# Fitting a minibinder to mycoredoxin

The starting design is a 91-residue minibinder that lays helices 1 and 4 against its target, a mycoredoxin from unclassified Caldilineaceae.

Starting design: SEKNEELIRLASRALSIFAEFLGEEGDAEAEKMVKNLNELAKSDLEGYIDALSNFEDSIKAEDGDEEEKQIFIDFIEEFKELIKELKEEED

Target: MSDQKDSQVVVYSTTWCPDCIMAKKVLDSMKVDYTDINIEQDPDAVETVLSINNGSRSVPTIVFADGSTLTEPSVVVLRNRIEELSLAG

Computed backbone of the complex, before any changes:
Amino acid sequence: MSDQKDSQVVVYSTTWCPDCIMAKKVLDSMKVDYTDINIEQDPDAVETVLSINNGSRSVPTIVFADGSTLTEPSVVVLRNRIEELSLAG
Amino acid sequence: SEKNEELIRLASRALSIFAEFLGEEGDAEAEKMVKNLNELAKSDLEGYIDALSNFEDSIKAEDGDEEEKQIFIDFIEEFKELIKELKEEED
Repeated sequence: MSDQKDSQVVVYSTTWCPDCIMAKKVLDSMKVDYTDINIEQDPDAVETVLSINNGSRSVPTIVFADGSTLTEPSVVVLRNRIEELSLAG
Repeated sequence: SEKNEELIRLASRALSIFAEFLGEEGDAEAEKMVKNLNELAKSDLEGYIDALSNFEDSIKAEDGDEEEKQIFIDFIEEFKELIKELKEEED
């Protein structure tokens, strides 16, 4: 039931993306369960990112189970959201 | 080349991330290190990778928030691997 398939956090990323690496290291450090979706070969994921970002393919785009999102967040902004939602493991 | 432009782009994003970690409280030594990284990214990939390792060592030696430090240490390690992967594709 708490499988990664049902993760409370989804990260949309690409391969050559230092900001994406940083976001995932923050999540790893706080022991957050997340699903990483590389959008480069996933047209549905691209459409999701475009919808969230008003037509921009901005990564990382992070979607939380409460429906809120963060796009290209700083370390502080991301850590604060994780604490606010009590997602740290 | 286009691969060199990609390296410079990645290094520029990483520089912004390092600047956020250092904040306005970075000392003169940290600022010199960031400037050196920026110059090496333009012309000396092997030197750039070595300088990243030196930056990582300086983070380990610094007093501070250990969780935040570890996040940046882990970032640097994976970023070095990313840069090496891009160089191998050049070959």

In the middle of the interface, binder I17, F72, F75 and F79 cover a nonpolar patch formed by target P18, I21 and M22. Beside it, binder R13 and E78 form salt bridges with target D19 and K25, respectively. At one end, binder L10, L82, E85, L86 and E89 surround target W16, while at the other, binder E67 reaches target S29 and R79.

All structures and effects here are computed, and none has been confirmed by experiment. Each variant is made from the parent, the best design so far, and compared with it.

## Around the central salt bridges

What does R13N+I17R+L82H+E85T do to the binder? It brings a large predicted loss, with no reliable placement on the target. Asparagine cannot keep the salt bridge to target D19, and arginine puts a charge where isoleucine met target P18 and M22. Either could contribute.

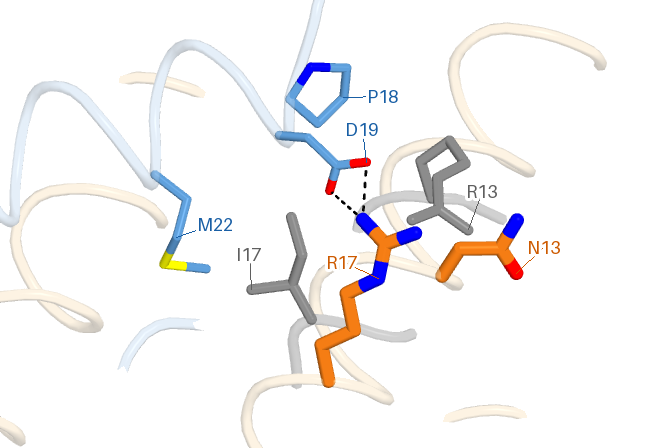
I17R and R13N near target P18, D19 and M22, with old side chains gray, new ones orange and target residues blue. Each close-up shows one of several predicted models, with close polar atoms joined by dashes; the text follows the consensus of the predictions, so the two can differ.

How does R13K+E20Q+F75V+E78F fare? It is expected to hurt badly, and its new contacts are uncertain. Lysine keeps the positive charge, but valine probably covers less of the nonpolar patch, and E78F removes the acid paired with target K25.

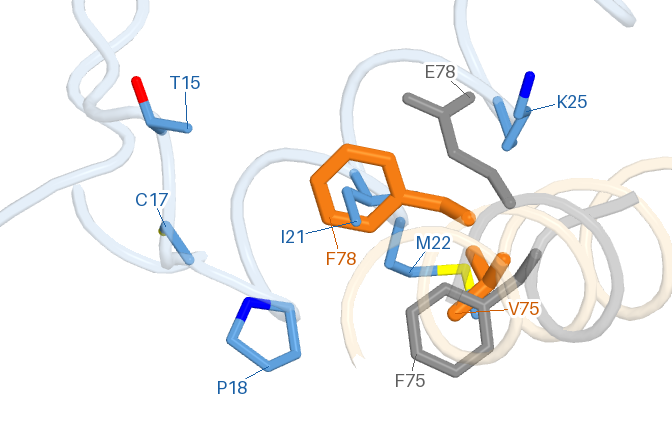
F75V and E78F, laid onto the parent's pose, near target P18, I21, M22 and K25.

## Along helix 4 and its neighbors

What about E78S+L86P? Predicted binding falls sharply. Serine trades the salt bridge with target K25 for a hydrogen bond, and binder positions 9, 85 and 86 lose their hold on target W16. Proline, which lacks a backbone NH, may distort the helix end.

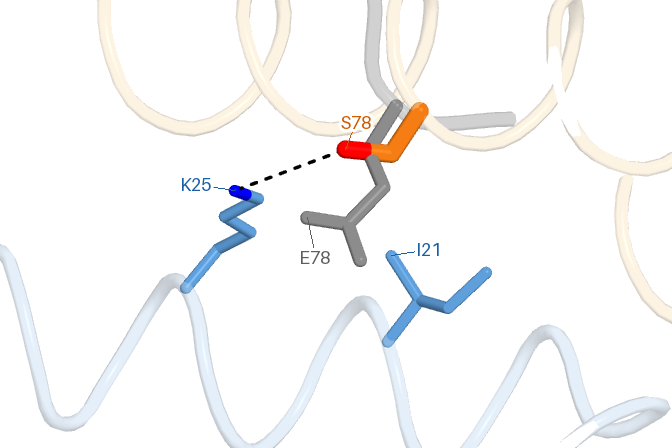
E78S beside target I21 and K25.

Does A14S+E67I make a difference? It is predicted to diminish binding greatly. Isoleucine gives up the hydrogen bond to target S29 and the salt bridge to target R79, and binder R9 loses its hydrogen bond. Those losses need not be the cause, since the polar serine now presses against target P18 and may suit that ring poorly.

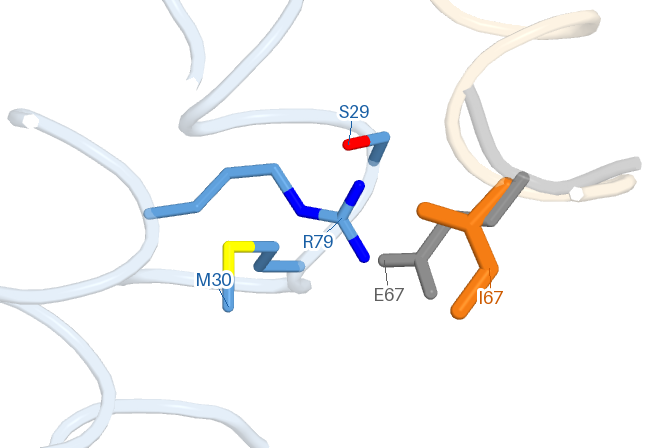
E67I beside target S29, M30 and R79.

What follows from Q70K+I71V? Predicted binding is about unchanged, and the parent stays. Binder position 70 makes no lasting contact either way. Valine keeps target K25 and V26 but leaves S29, and binder E67 loses its salt bridge, suggesting that these outer contacts are dispensable.

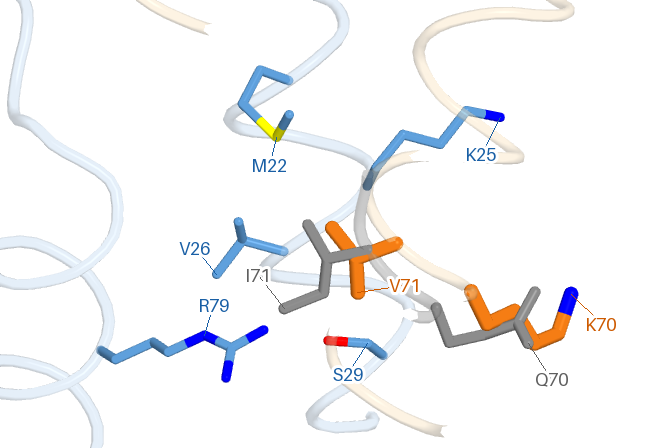
I71V and Q70K with target M22, K25, V26, S29 and R79.

And R13V+E68A+L82A+E85D? This is a large predicted loss, leaving no dependable pose. Valine cannot pair with target D19, and alanine offers target W16 and I21 much less surface than leucine did, so several sites may weaken together.

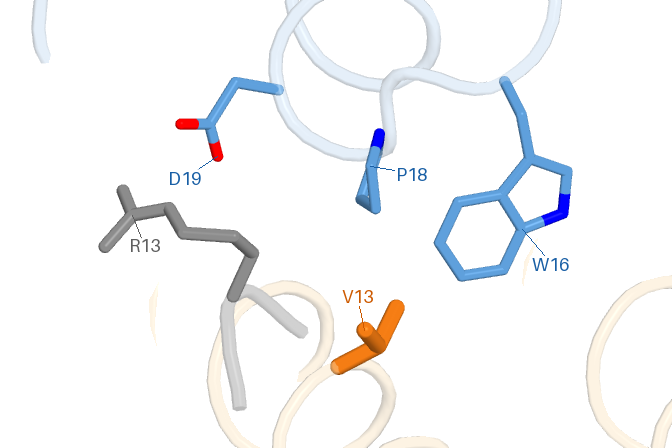
R13V near target W16, P18 and D19.

## The nonpolar patch

How does D74E+F75T compare? It is expected to hurt considerably. Binder position 74 still meets target K25, while threonine keeps target I21 and M22 but loses P18. Nearby contacts shift too: binder R13 leaves target P18 and gains a salt bridge to target E72. A small polar side chain may be unable to span the patch.

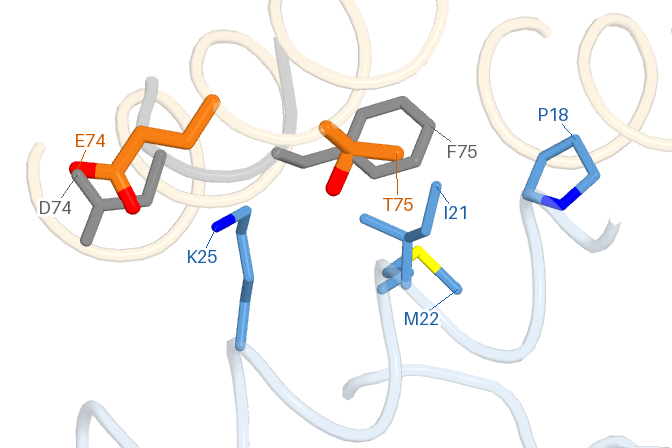
F75T and D74E with target P18, I21, M22 and K25.

What happens with K3L+F79I+I83A+K87L? Predicted binding drops steeply, and the pose becomes uncertain. Of the replaced binder residues, only F79 had a steady partner, target P18. Losing its ring may matter, as may changes to the binder's own packing.

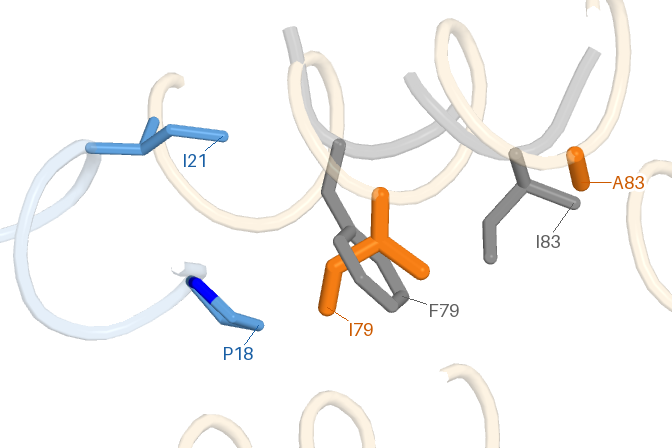
F79I and I83A, laid onto the parent's pose, near target P18 and I21.

Where does F75N+E85K lead? It leads to a large predicted loss, without a trustworthy pose. A polar amide plausibly suits the nonpolar patch less than a phenyl ring, although the charge reversal beside target W16 could also contribute.

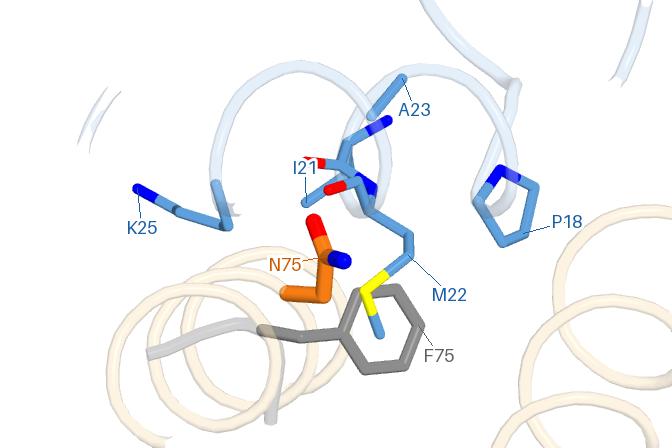
F75N, laid onto the parent's pose, near target P18, I21 and M22.

What is the effect of F75E+L82Y? The pair is expected to hurt severely, and no clear placement emerges. Burying a charge against target P18, I21 and M22 would be costly, and tyrosine may crowd leucine's place beside target W16.

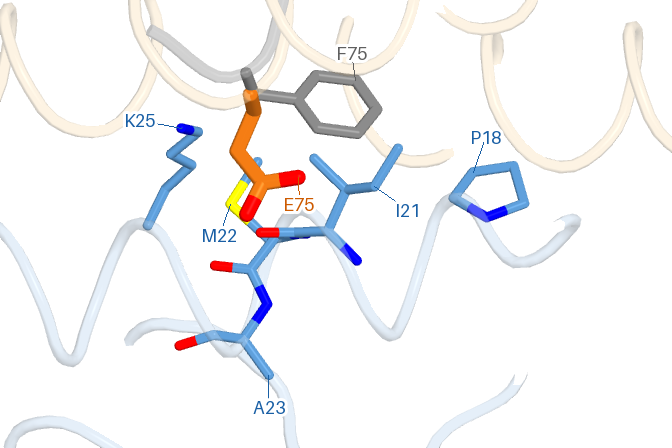
F75E, laid onto the parent's pose, near target P18, I21 and M22.

How about E67P+F72H+F75Y+E78F? Predicted binding is greatly diminished, with the new contacts unresolved. Both binder rings that met target M22 become more polar, and the salt bridge to target K25 is no longer possible. Their separate effects cannot be untangled.

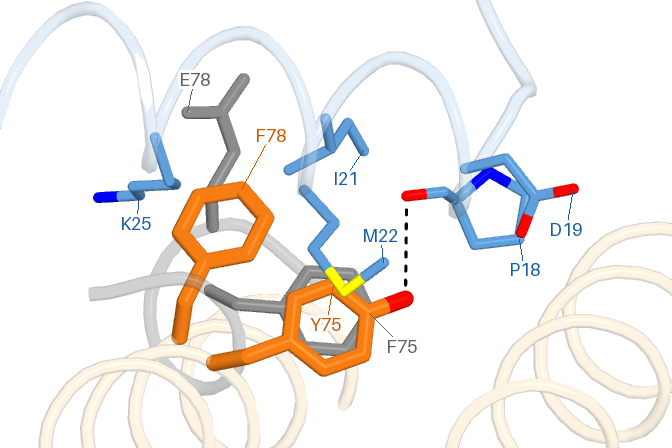
F75Y and E78F near target P18, I21, M22 and K25.

What does E6D+E67R+F75M+L86I bring? It brings a heavy predicted loss and no settled pose. Methionine is nonpolar but flexible, and may not replace a flat ring on the patch. E67R also sets a positive charge where the parent paired with target R79.

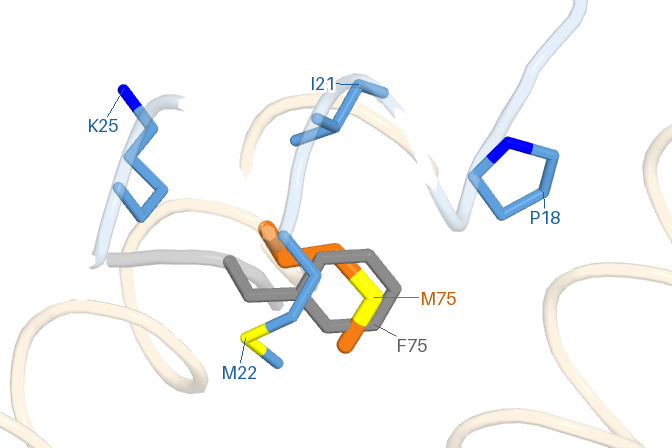
F75M, laid onto the parent's pose, near target P18, I21, M22 and K25.

How does E67A+E68F+F75M+E89P turn out? It too is expected to hurt greatly. The central ring goes, along with glutamates that met target R79 and W16. F75M is a shared suspect, but there are no reliable new contacts to explain the result.

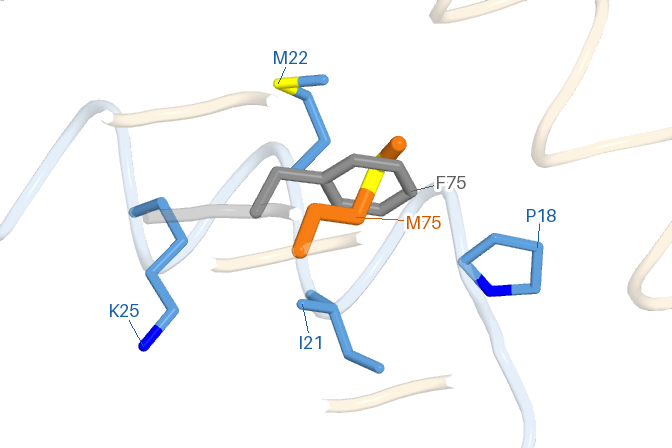
F75M beside target P18, I21, M22 and K25.

What comes of I17R+E39R+I71V+F75M? A large predicted loss follows, and the placement is doubtful. I71V was tolerated earlier and binder E39 had no steady partner, so suspicion falls on I17R and F75M, both at positions that covered target P18 and M22.

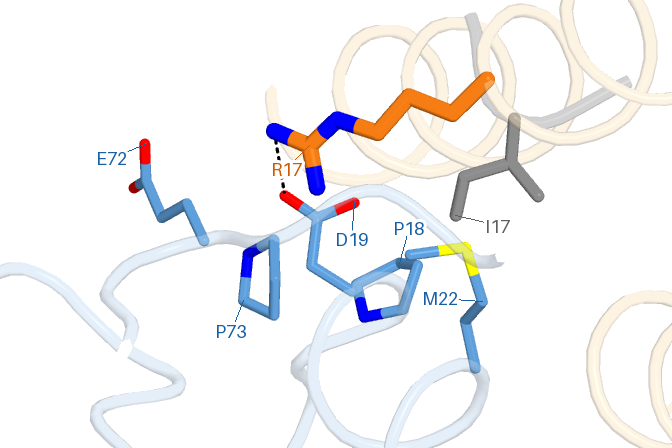
I17R near target P18, D19, M22, E72 and P73.

Does R13S+E68L+F75Y+L82F shift the picture? It is predicted to diminish binding sharply, leaving no credible pose. Serine forfeits the salt bridge to target D19, while tyrosine keeps a ring but adds a hydroxyl that the patch may not accommodate.

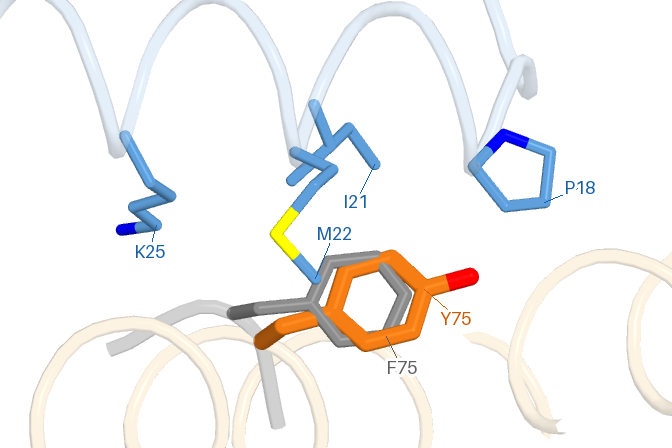
F75Y beside target P18, I21, M22 and K25.

And F75L+E89M? The predicted loss is again large, with the pose unresolved, so the starting design remains the parent. Methionine could plausibly lie against target W16 as glutamate did, which suggests that leucine, though nonpolar, lacks the size or shape for the patch.

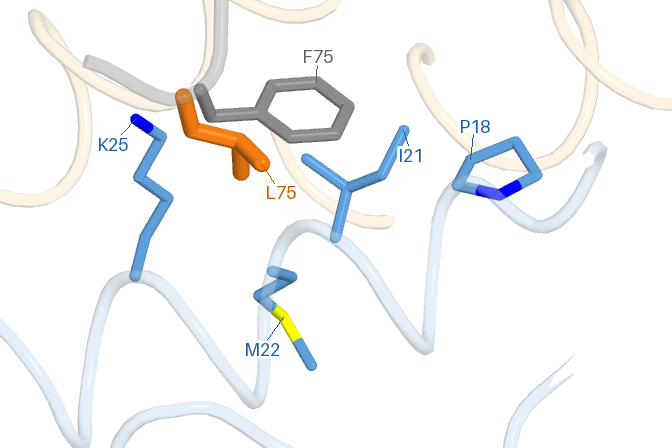
F75L beside target P18, I21, M22 and K25.

## The two ends of the interface

What does E6K+R9Y+E67V+E89L do? It is predicted to boost binding and becomes the parent. Lysine rests against target W16, which glutamate only grazed, and leucine keeps position 89 on that ring. Tyrosine gives up the hydrogen bond to the backbone of target W16, and valine merely brushes target S29 and R79. More hydrocarbon around the tryptophan may outweigh the lost polar contacts, though no single mutation can take the credit.

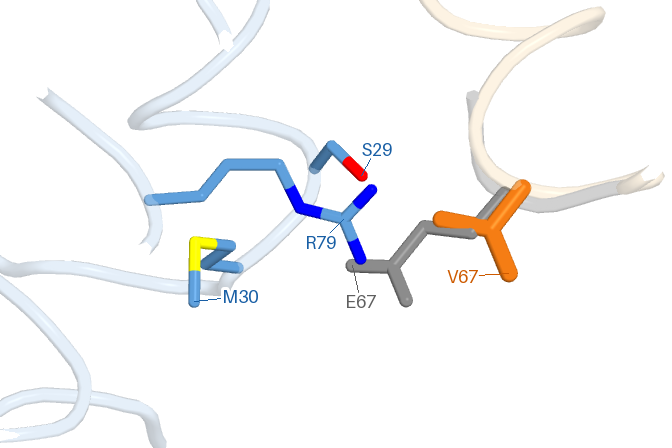
E67V beside target S29, M30 and R79.

How does L7F+I71V fare on this parent? It is expected to help, and both mutations are carried forward. Valine keeps target K25 and V26 and exchanges target S29 for M22, while binder position 7 has no steady target contact before or after. Since I71V gave no predicted gain alongside Q70K, the benefit may depend on the new background or on L7F acting within the binder.

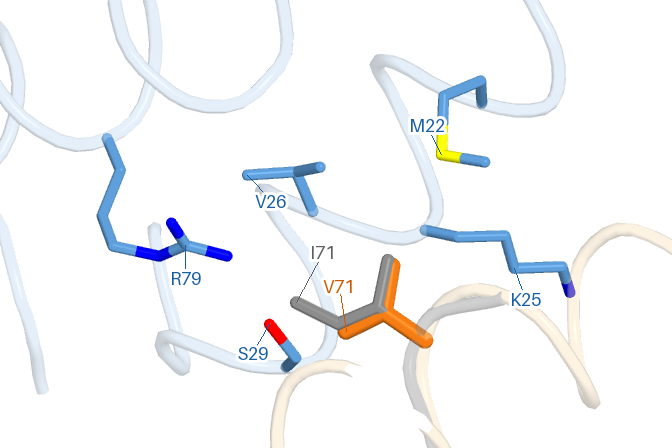
I71V with target M22, K25, V26, S29 and R79.

## The whole interface

The best design carries E6K+L7F+R9Y+E67V+I71V+E89L, a large predicted gain over the start, and its interface is modelled with confidence.

Final design: SEKNEKFIYLASRALSIFAEFLGEEGDAEAEKMVKNLNELAKSDLEGYIDALSNFEDSIKAEDGDEVEKQVFIDFIEEFKELIKELKELED

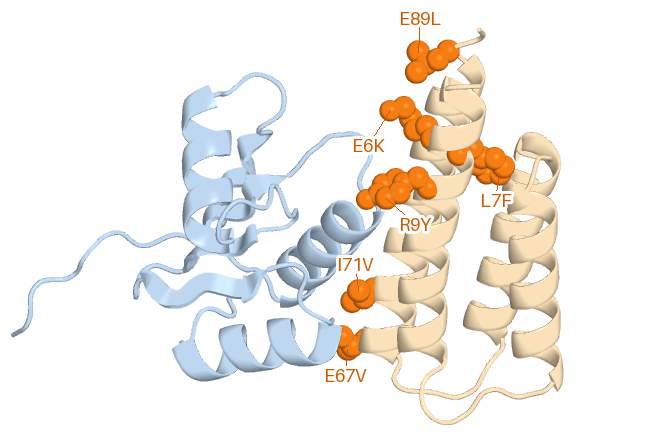
The final complex, with the target pale blue, the binder pale orange and side chains that differ from the start as orange spheres.

The predictions favor a nonpolar center, with binder I17, F72, F75 and F79 covering target P18, I21 and M22. Every variant that replaces F75 shows a large predicted loss, although none changes it alone. Beside that center, they favor keeping binder R13 opposite target D19 and binder E78 opposite target K25.

Around target W16, the favored design supplies hydrocarbon from binder L10, L82, L86 and L89 and the stems of K6 and E85. At the other end, small nonpolar valines serve at binder positions 67 and 71, binder E20 meets target S74 and the backbone of V75, and a salt bridge to target R79 appears optional. The predictions argue against smaller, polar or charged side chains on the central patch, against removing its flanking salt bridges, and against proline in helix 4.